A tryptophan in a loop near the C-terminus of the bacterial Bll1572 protein is the most distinctive residue of this binding site, which also includes a helical tyrosine and several arginines. The binder is an antibody Fv.

Target: MITREELYELVWSAPMIKVAEKFDVSGSYLARVCTALRVPRPERGYWAKLAVGKAPKRPALPEPQPGDPIVWSRTDEL

Starting design: VH: QVQLVQSGAEVKKPGASVKVSCKVSGYTFTNYAIHWVRQAPGKGLEWMGGFEKALGLTIYAQKFQGRVTMTEDTSTDTAYMELSSLRSEDTAVYYCATEFYDINLKEFQDPWGQGTLVTVSS VL: QSVVTQPPSVSAAPGQKVTISCSGSSSLTDDYIVSWYQQLPGTAPKLLIYDESKRPSGIPDRFSGSKSGTSATLGITGLQTGDEADYYCGTSDDSKGYYVFGGGTKLTVL

Structure prediction before any mutation:
């Protein structure tokens, strides 16, 4: 189980495909999890810009709305 | 072998509802997601929504919000998609698909059902 | 309007190579991760490529995926008449919902 806050830090620390490997899911699946949890993801070109010190500041994690999911786990550990 | 078997074709009148079933065999719904995708005749694929098992939530594409309900019955390993207030433009083949990561093969699996034709005509 | 754009059709002779592009529109701001699907006539779609370049078991290596700048590309070499199908890309989309498909590309093998 991982929180919105923990997922936010992970997806801004490594490319989506690499983060997804840690959870044994596809990058596309983890991207949908981010959307469902309202976790912002890096924009196109972010990692290339980061490598040369030109990455924009990451957006703040928005407040959850009532009824929004706030945790996620791969299906094994609910 | 994961297999998805869908209910048979349906003919409906405008304003009615349709409920399509998708029986999953070869594993339980403890996996990642069940998705529903439709395809109107001669048109492309359109994602309708999915059940995100890990979150215990159903997520609907914005276009279908308010008209679609996606449920599951874990005792029969059957997913359901119900679309209400049918219009002629809802005539399409409706697919269910699942996603899971095979830990032993270390690869993504994405089996699809055979599709269910829903025809909406007056 | 599709968030991801594909050419409506491509054609090539048996044995040749073809590529199919999948470009994110300006409204898609997220890092672009593409899956590719093949739909043979009268059948359900089948996953060909996920995570931009990975092939599931059973997909021959003449199907390849790559990322080039602003677009993803499906490559098919050694074309066979059995490859005649519709091909779709797909990705997650924060602005339109959780998943979207491209409009599809009809491959004709002449």
């Amino acid at each position: 189980m991982i929180t919105r806050e923990e997922l936010y830090e992970l997806v801004w620390s490594a490319p989506m495909i690499k983060v997804a490997e840690k959870f044994d899911v596809s990058g596309s699946y983890l991207a949908r999890v981010c959307t469902a949890l309202r976790v912002p993801r890096p924009e196109r070109g972010y990692w290339a810009k980061l490598a040369v010190g030109k990455a924009p500041k990451r957006p703040a994690l928005p407040e959850p709305q009532p009824g929004d999911p706030i945790v996620w786990s791969r299906t094994d550990e609910l | 072998q994961v297999q998805l078997v869908q209910s048979g074709a349906e003919v409906k009148k405008p304003g009615a509802s349709v409920k399509v079933s998708c029986k999953v065999s070869g594993y339980t719904f403890t996996n990642y997601a069940i998705h529903w995708v439709r395809q109107a005749p001669g048109k492309g694929l359109e994602w309708m929504g999915g059940f995100e098992k890990a979150l215990g939530l159903t997520i609907y594409a914005q276009k279908f919000q308010g008209r679609v309900t996606m449920t599951e019955d874990t005792s029969t390993d059957t997913a359901y998609m119900e679309l209400s207030s049918l219009r002629s433009e809802d005539t399409a083949v409706y697919y269910c698909a699942t996603e899971f990561y095979d830990i032993n093969l270390k690869e993504f699996q994405d089996p699809w059902g055979q599709g269910t034709l829903v025809t909406v005509s007056s | 309007q599709s968030v991801v754009t594909q050419p409506p059709s491509v054609s090539a002779a048996p044995g040749q190579k073809v590529t199919i592009s999948c470009s994110g529109s300006s409204s898609l701001t997220d890092d672009y991760i593409v899956s590719w699907y093949q739909q043979l006539p009268g059948t359900a779609p089948k996953l060909l490529i996920y995570d931009e370049s990975k092939r599931p078991s059973g997909i021959p290596d003449r199907f390849s995926g790559s990322k080039s700048g602003t677009s993803a590309t499906l490559g098919i070499t050694g074309l066979q008449t059995g490859d005649e199908a519709d091909y779709y890309c797909g990705t997650s989309d924060d602005s339109k919902g959780y998943y979207v498909f491209g409009g599809g590309t009809k491959l004709t093998v002449l």

All structures here are predicted, and effects on binding are judged by computation rather than measured. H: and L: mark the antibody's heavy and light chains, each numbered sequentially, and unprefixed residues belong to the target. Each candidate is made from and compared with the template, the best design so far.

## Candidate 1

Q: H:Tyr101 in CDR-H3 packs on Asp24, L:Ser92 in CDR-L3 grazes Ser28 and Arg32, and H:Leu57 in CDR-H2 has no steady contact. What follows from H:Leu57 to Tyr, H:Tyr101 to Gly and L:Ser92 to Gly?

A: The candidate scores far below the template, with no reliable pose. The glycines remove side chains and may loosen both loops.

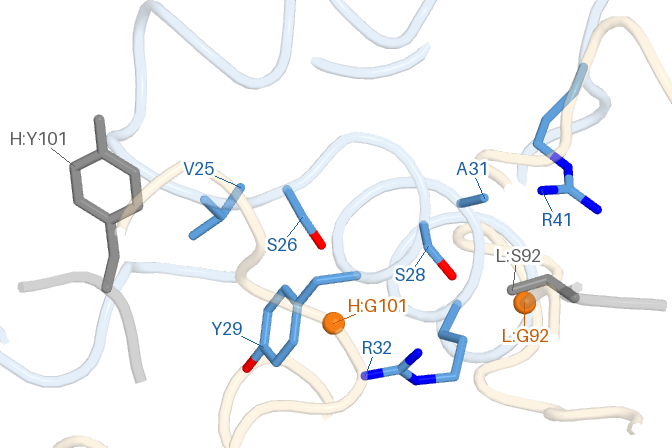
H:Tyr101 to Gly and L:Ser92 to Gly overlaid on the template pose near Ser26, Ser28 and Arg32, with old side chains gray, new ones orange and target residues blue. Only one of the repeated predictions is pictured each time, with dashes for its possible hydrogen bonds; a bond that most other predictions lack is treated as absent in the text.

## Candidate 2

Q: H:Glu52 in CDR-H2 lightly touches Tyr29 and Arg32. How does H:Glu52 to Asp fare with H:Leu57 to Thr and L:Ser92 to Tyr?

A: Predicted binding is greatly reduced, and the complex is uncertain. Tyrosine may be too bulky for the serine's place beside Ser28.

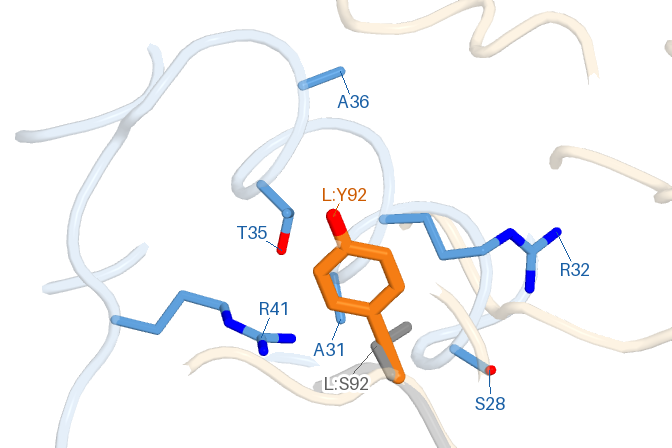
L:Ser92 to Tyr overlaid on the template pose near Ser28 and Arg32.

## Candidate 3

Q: L:Thr29 in CDR-L1 shares a backbone hydrogen bond with Arg44. What about L:Thr29 to Ile, H:Tyr101 to Glu and L:Ser92 to Asp?

A: The calculation strongly disfavors them and settles on no pose. Glutamate could be repelled by Asp24, although its share of the loss is unknown.

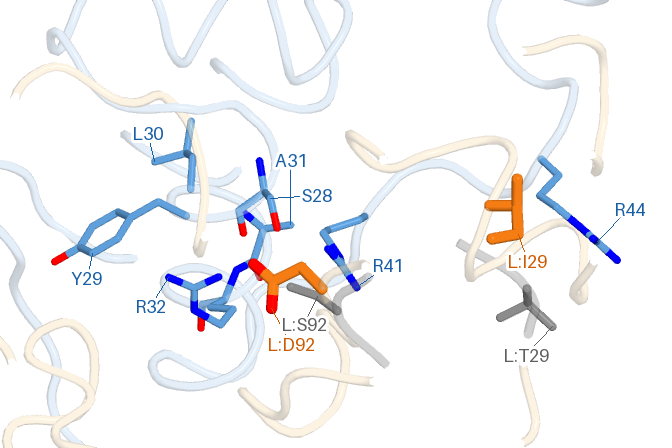
L:Ser92 to Asp and L:Thr29 to Ile overlaid on the template pose near Ser28, Arg32 and Arg44.

## Candidate 4

Q: H:Ala54 in CDR-H2 brushes Tyr29, Trp72, Ser73 and Thr75, while L:Pro56 in CDR-L2 has no steady contact. What do H:Ala54 to Val and L:Pro56 to Leu do?

A: They are predicted to weaken binding. No dependable pose emerges, but a branched valine might crowd this spot.

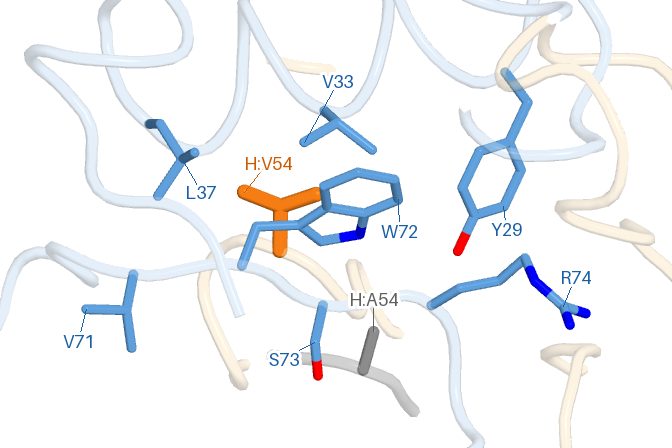
H:Ala54 to Val overlaid on the template pose near Tyr29, Trp72 and Ser73.

## Candidate 5

Q: L:Asp93 in CDR-L3 has no steady contact. What happens when L:Asp93 to Glu joins L:Thr29 to Ile, beside Arg44?

A: The pair scores far below the template and cannot be placed confidently. The contacts offer little explanation, since L:Thr29 bonds through its backbone.

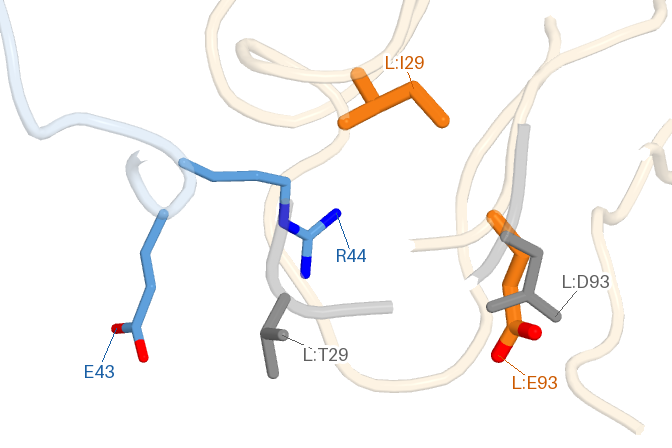
L:Thr29 to Ile and L:Asp93 to Glu overlaid on the template pose near Glu43 and Arg44.

## Candidate 6

Q: L:Asp51 in CDR-L2 packs on Ile17 and Ser26 and hydrogen-bonds to the Gly27 backbone. L:Asp94 forms a salt bridge with Arg41, and L:Ser35 has no steady contact. What of L:Ser35 to Thr, L:Asp51 to Leu and L:Asp94 to Tyr?

A: The set is predicted to be very harmful, leaving the pose unresolved. Leucine cannot supply the hydrogen bond, nor tyrosine the charge, and either loss could matter.

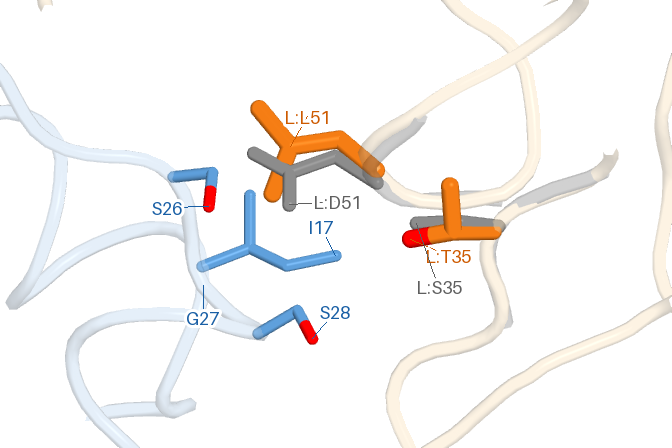
L:Asp51 to Leu and L:Ser35 to Thr overlaid on the template pose near Ile17, Ser26 and Gly27.

## Candidate 7

Q: H:Glu99 in CDR-H3 forms a salt bridge with Arg32, as L:Asp30 in CDR-L1 does with Arg41. How do H:Glu99 to Met and L:Asp30 to Ala compare?

A: Predicted binding is sharply reduced, with no trustworthy pose. Leaving these arginines without their acidic partners is a likely cause.

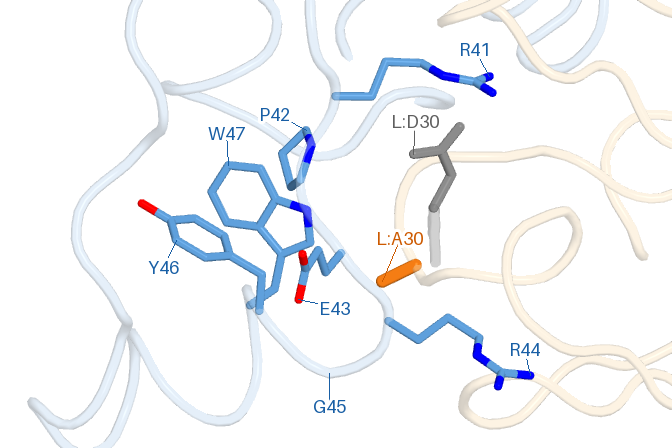
L:Asp30 to Ala overlaid on the template pose near Arg41, Pro42 and Arg44.

## Candidate 8

Q: H:Phe108 in CDR-H3 packs on Ser26, L:Leu28 makes a backbone hydrogen bond to Arg44, and L:Gly97 grazes Thr35. What comes of H:Phe108 to Ile, L:Leu28 to Ala and L:Gly97 to Asn?

A: This candidate scores above the template and replaces it. H:Ile108 packs on both Val25 and Ser26, while L:Ala28 only brushes Arg44 and L:Asn97 has no steady contact. Elsewhere, H:Glu99 gains a hydrogen bond to Ser26 and H:Asn31 packs on Arg74. The smaller isoleucine may let CDR-H3 sit closer, though its effect is not isolated.

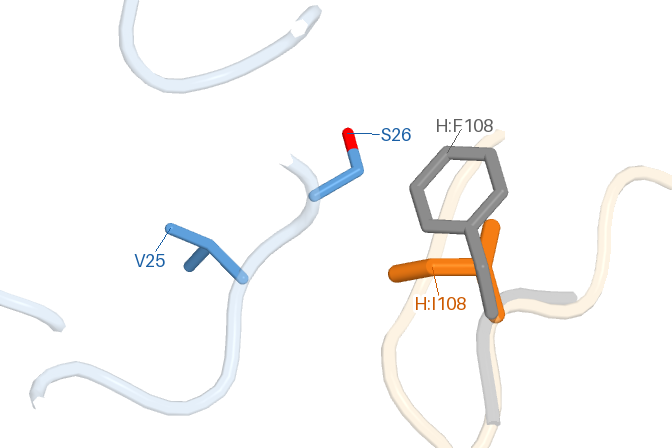
H:Phe108 to Ile beside Val25 and Ser26.

## Candidate 9

Q: H:Leu55 now packs on Leu37 and Trp72, H:Leu57 packs on Pro69, and L:Asp30 skims Pro42, Glu43 and Arg44. What about H:Leu55 to Glu, H:Leu57 to Val and L:Asp30 to Leu?

A: They are heavily disfavored by the calculation, which finds no convincing pose. A charge probably suits the hydrophobic Leu37 and Trp72 patch poorly.

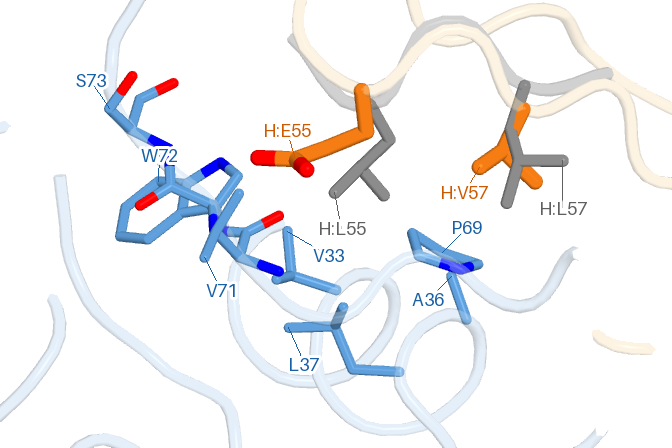
H:Leu55 to Glu and H:Leu57 to Val overlaid on the template pose near Leu37, Pro69 and Trp72.

## Candidate 10

Q: H:Tyr101 rests on Asp24, H:Ile108 on Val25 and Ser26, and L:Tyr98 in CDR-L3 on Arg32 and Thr35. What follows from H:Tyr101 to Thr, H:Ile108 to Val and L:Tyr98 to Thr?

A: They are predicted to weaken binding greatly, and the pose is doubtful. Each side chain shrinks, plausibly giving up packing.

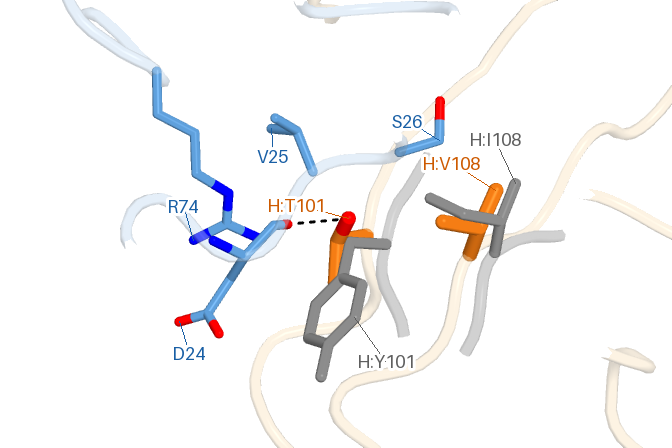
H:Tyr101 to Thr and H:Ile108 to Val near Asp24, Val25 and Ser26.

## Candidate 11

Q: H:Glu52 only grazes Tyr29 and Arg32, and L:Ala28 grazes Arg44. What do H:Glu52 to Ile and L:Ala28 to Leu do?

A: Predicted binding is improved, and this becomes the template. H:Ile52 packs on Tyr29 and Arg32, while the restored L:Leu28 still hardly touches Arg44. The H:Asn31 and H:Tyr32 backbones gain hydrogen bonds to Tyr29, and H:Asn31 bonds to the Ser73 backbone, although L:Ile33 loses its packing on Ser28. Isoleucine is the likelier contributor, offering a nonpolar surface to the tyrosine ring and the arginine's aliphatic stem.

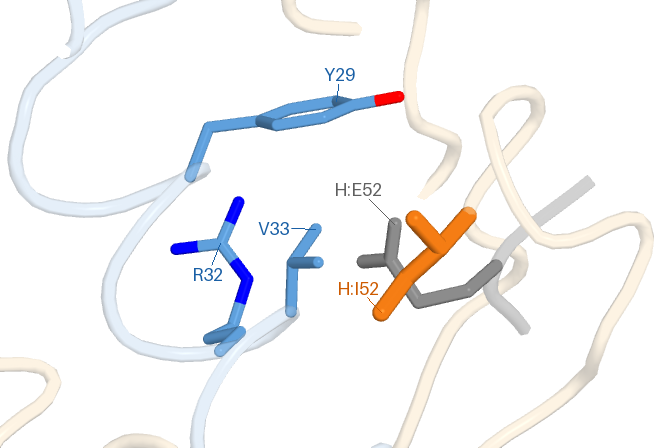
H:Glu52 to Ile beside Tyr29 and Arg32.

## Candidate 12

Q: H:Ala54 now packs on Tyr29 and Trp72, and its backbone hydrogen-bonds to Tyr29 and Ser73. L:Thr29 grazes Arg41, Pro42 and Arg44, and L:Asn97 has no steady contact. What of H:Ala54 to Val, L:Thr29 to Ile and L:Asn97 to Gly?

A: The result scores far below the template. H:Val54 keeps only its Trp72 packing, and H:Asn31 loses its bonds to Tyr29 and Ser73. L:Ile29 and L:Gly97 just brush Arg44 and Thr35, respectively. Valine may push the heavy-chain loops out of position.

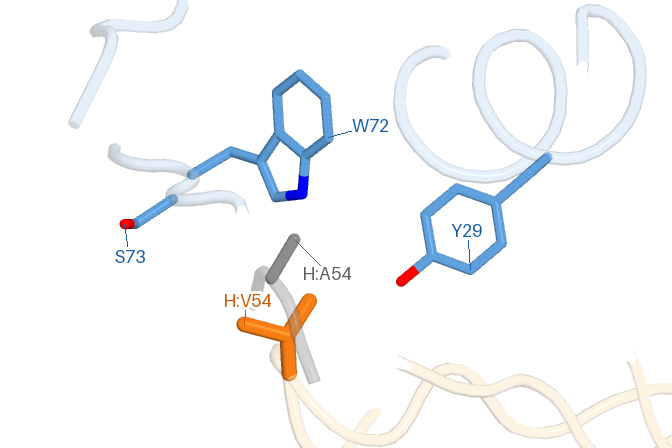
H:Ala54 to Val beside Tyr29, Trp72 and Ser73.

## Candidate 13

Q: H:Ile52 packs on Tyr29 and Arg32, and L:Glu52 in CDR-L2 packs on Ile17. How do H:Ile52 to Glu, L:Thr29 to Ile and L:Glu52 to Asp fare?

A: Together they are predicted to be very harmful. H:Glu52 forms a salt bridge with Arg32, but its Tyr29 packing disappears, as do the bonds from H:Asn31 and H:Ala54 to Ser73. L:Asp52 scarcely reaches Ile17, and L:Ile29 has no steady contact. The new bridge apparently cannot offset these losses.

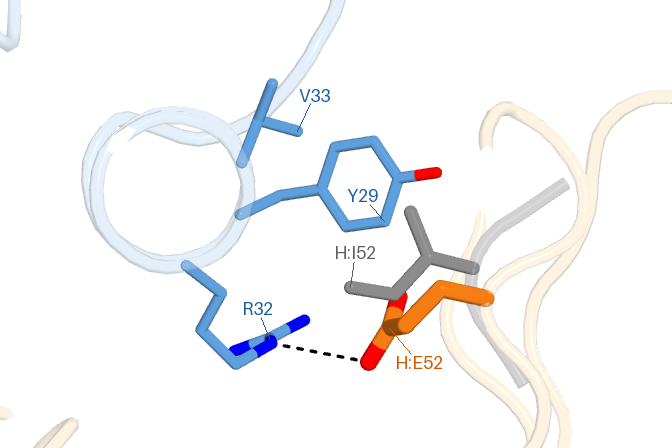
H:Ile52 to Glu beside Tyr29 and Arg32.

## Candidate 14

Q: What if H:Ile52 to Glu and H:Ala54 to Val, both at residues packing on Tyr29, accompany L:Thr29 to Ile?

A: Predicted binding is again much reduced. H:Glu52 packs on Tyr29, H:Val54 shifts to Thr75, and L:Ile29 has no steady contact. Despite new packing elsewhere on Ala36 and Ser28, H:Asn31 loses its bonds to Tyr29 and Ser73 and H:Leu55 leaves Leu37, suggesting a displaced heavy chain.

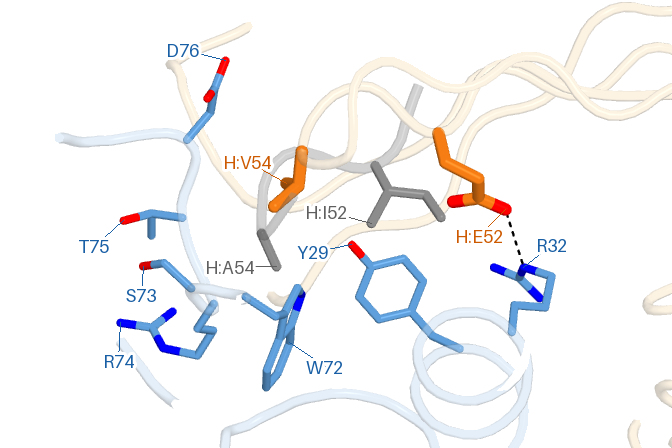
H:Ala54 to Val and H:Ile52 to Glu near Tyr29, Arg32, Trp72 and Thr75.

## Candidate 15

Q: H:Ala54 lies against Tyr29 and Trp72, H:Tyr101 against Asp24, and L:Tyr98 against Arg32, Thr35 and Ala36. What about H:Ala54 to Ser, H:Tyr101 to Glu and L:Tyr98 to Thr?

A: The calculation strongly disfavors this set and gives no firm pose. Losing both aromatic rings could explain it, whatever serine contributes.

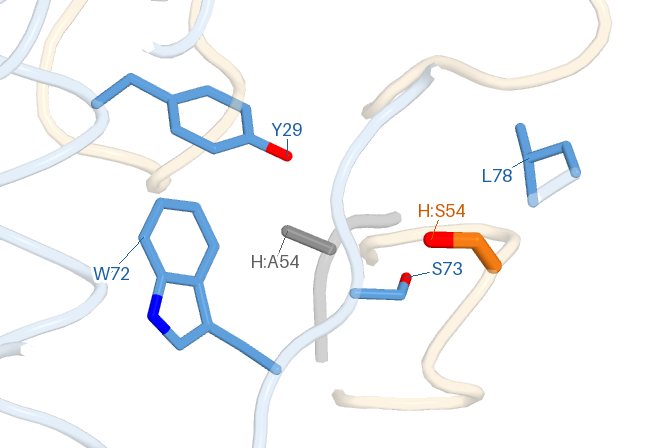
H:Ala54 to Ser overlaid on the template pose near Tyr29 and Trp72.

## Candidate 16

Q: L:Lys96 in CDR-L3 has no steady contact. What happens when L:Lys96 to Arg accompanies H:Ile52 to Glu, which replaces a residue packed on Tyr29 and Arg32?

A: The candidate scores far below the template. H:Glu52 pairs with Arg32 and L:Ile33 regains Ser28, but the backbones of H:Asn31, H:Tyr32 and H:Ala54 all lose their bonds to Tyr29. Since L:Arg96 also lacks steady contact, this is the clearest hint that isoleucine helps seat the heavy chain around Tyr29.

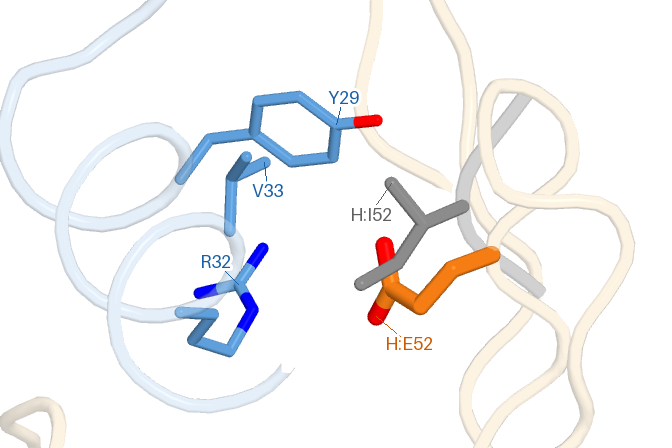
H:Ile52 to Glu next to Tyr29, Arg32 and Val33.

## Candidate 17

Q: H:Gln109 in CDR-H3 has no steady contact. How does H:Gln109 to Leu fare with H:Ala54 to Ser, beside Trp72, and H:Tyr101 to Pro, beside Asp24?

A: They are predicted to weaken binding severely, and the placement is unreliable. Proline removes the ring that packs on Asp24 and may distort the loop.

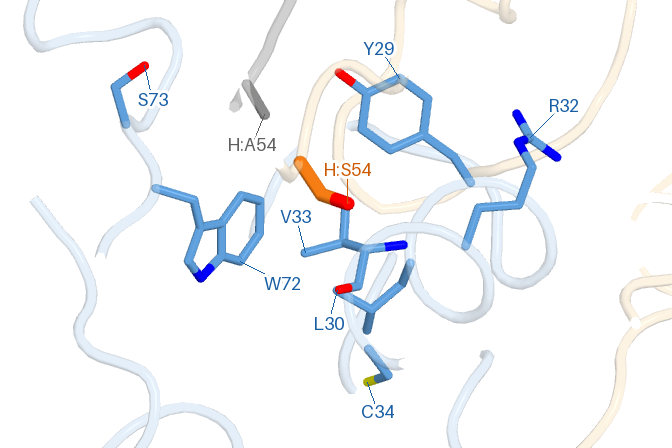
H:Ala54 to Ser overlaid on the template pose near Tyr29, Trp72 and Ser73.

## Candidate 18

Q: L:Ile33 in CDR-L1 packs on Met16, Ile17 and Gly27, L:Asp94 now has no steady contact, and L:Tyr99 brushes Ser28 and Arg32. What of L:Ile33 to Ala, L:Asp94 to Gly and L:Tyr99 to Phe?

A: Predicted binding is greatly reduced. L:Ala33 reaches only Gly27, L:Gly94 grazes Thr35 and Arg41, and L:Phe99 keeps the tyrosine's light contacts. H:Asn31 loses its bonds to Tyr29 and Ser73, and H:Leu57 leaves Pro69. Uncovering Met16 and Ile17 may loosen the whole interface.

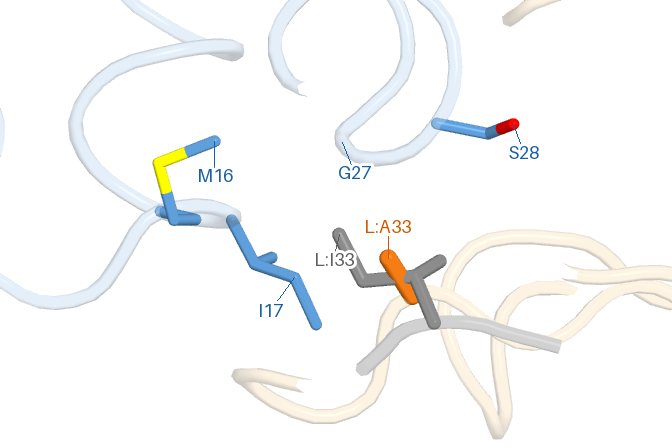
L:Ile33 to Ala beside Met16, Ile17 and Gly27.

## What the target wants

Candidate 11 is the best overall. It scores far above the starting design, with a moderately confident predicted interface, and carries H:Glu52 to Ile, H:Phe108 to Ile and L:Gly97 to Asn.

Final design: VH: QVQLVQSGAEVKKPGASVKVSCKVSGYTFTNYAIHWVRQAPGKGLEWMGGFIKALGLTIYAQKFQGRVTMTEDTSTDTAYMELSSLRSEDTAVYYCATEFYDINLKEIQDPWGQGTLVTVSS VL: QSVVTQPPSVSAAPGQKVTISCSGSSSLTDDYIVSWYQQLPGTAPKLLIYDESKRPSGIPDRFSGSKSGTSATLGITGLQTGDEADYYCGTSDDSKNYYVFGGGTKLTVL

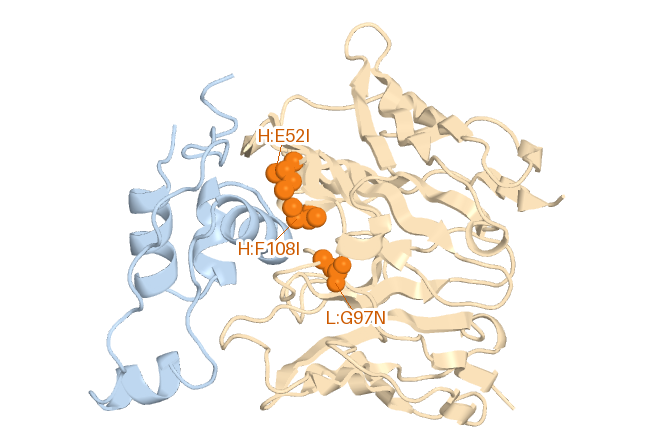
The final complex, with the target pale blue, the binder pale orange and side chains that differ from the start as orange spheres.

Every candidate combines substitutions, so preferences at single positions are inferences. Around Tyr29 and Trp72, the predictions favor close nonpolar packing: H:Ile52, a small H:Ala54 and a hydrophobic H:Leu55, with hydrogen bonds from H:Asn31 and the neighboring backbone. They also favor H:Ile108 on Val25 and Ser26, L:Ile33 on Met16 and Ile17, and the rings of H:Tyr101 on Asp24 and L:Tyr98 on Arg32, Thr35 and Ala36.

Among polar contacts, the predictions favor keeping H:Glu99 paired with Arg32, L:Asp93 with Arg41 and L:Lys54 with Glu21, although the last is never varied. Small hydrogen-bonding side chains suit the rest: L:Ser92 at Ser28 and Arg32, L:Asp51 at Gly27, and L:Asp30 along the backbone from Gly45 to Trp47.

The predictions disfavor trading H:Ile52 for a salt bridge, enlarging H:Ala54, placing a charge at H:Leu55, and trimming the tyrosines or L:Ile33. L:Thr29 to Ile also appears only in disfavored candidates, for reasons the contacts leave unclear.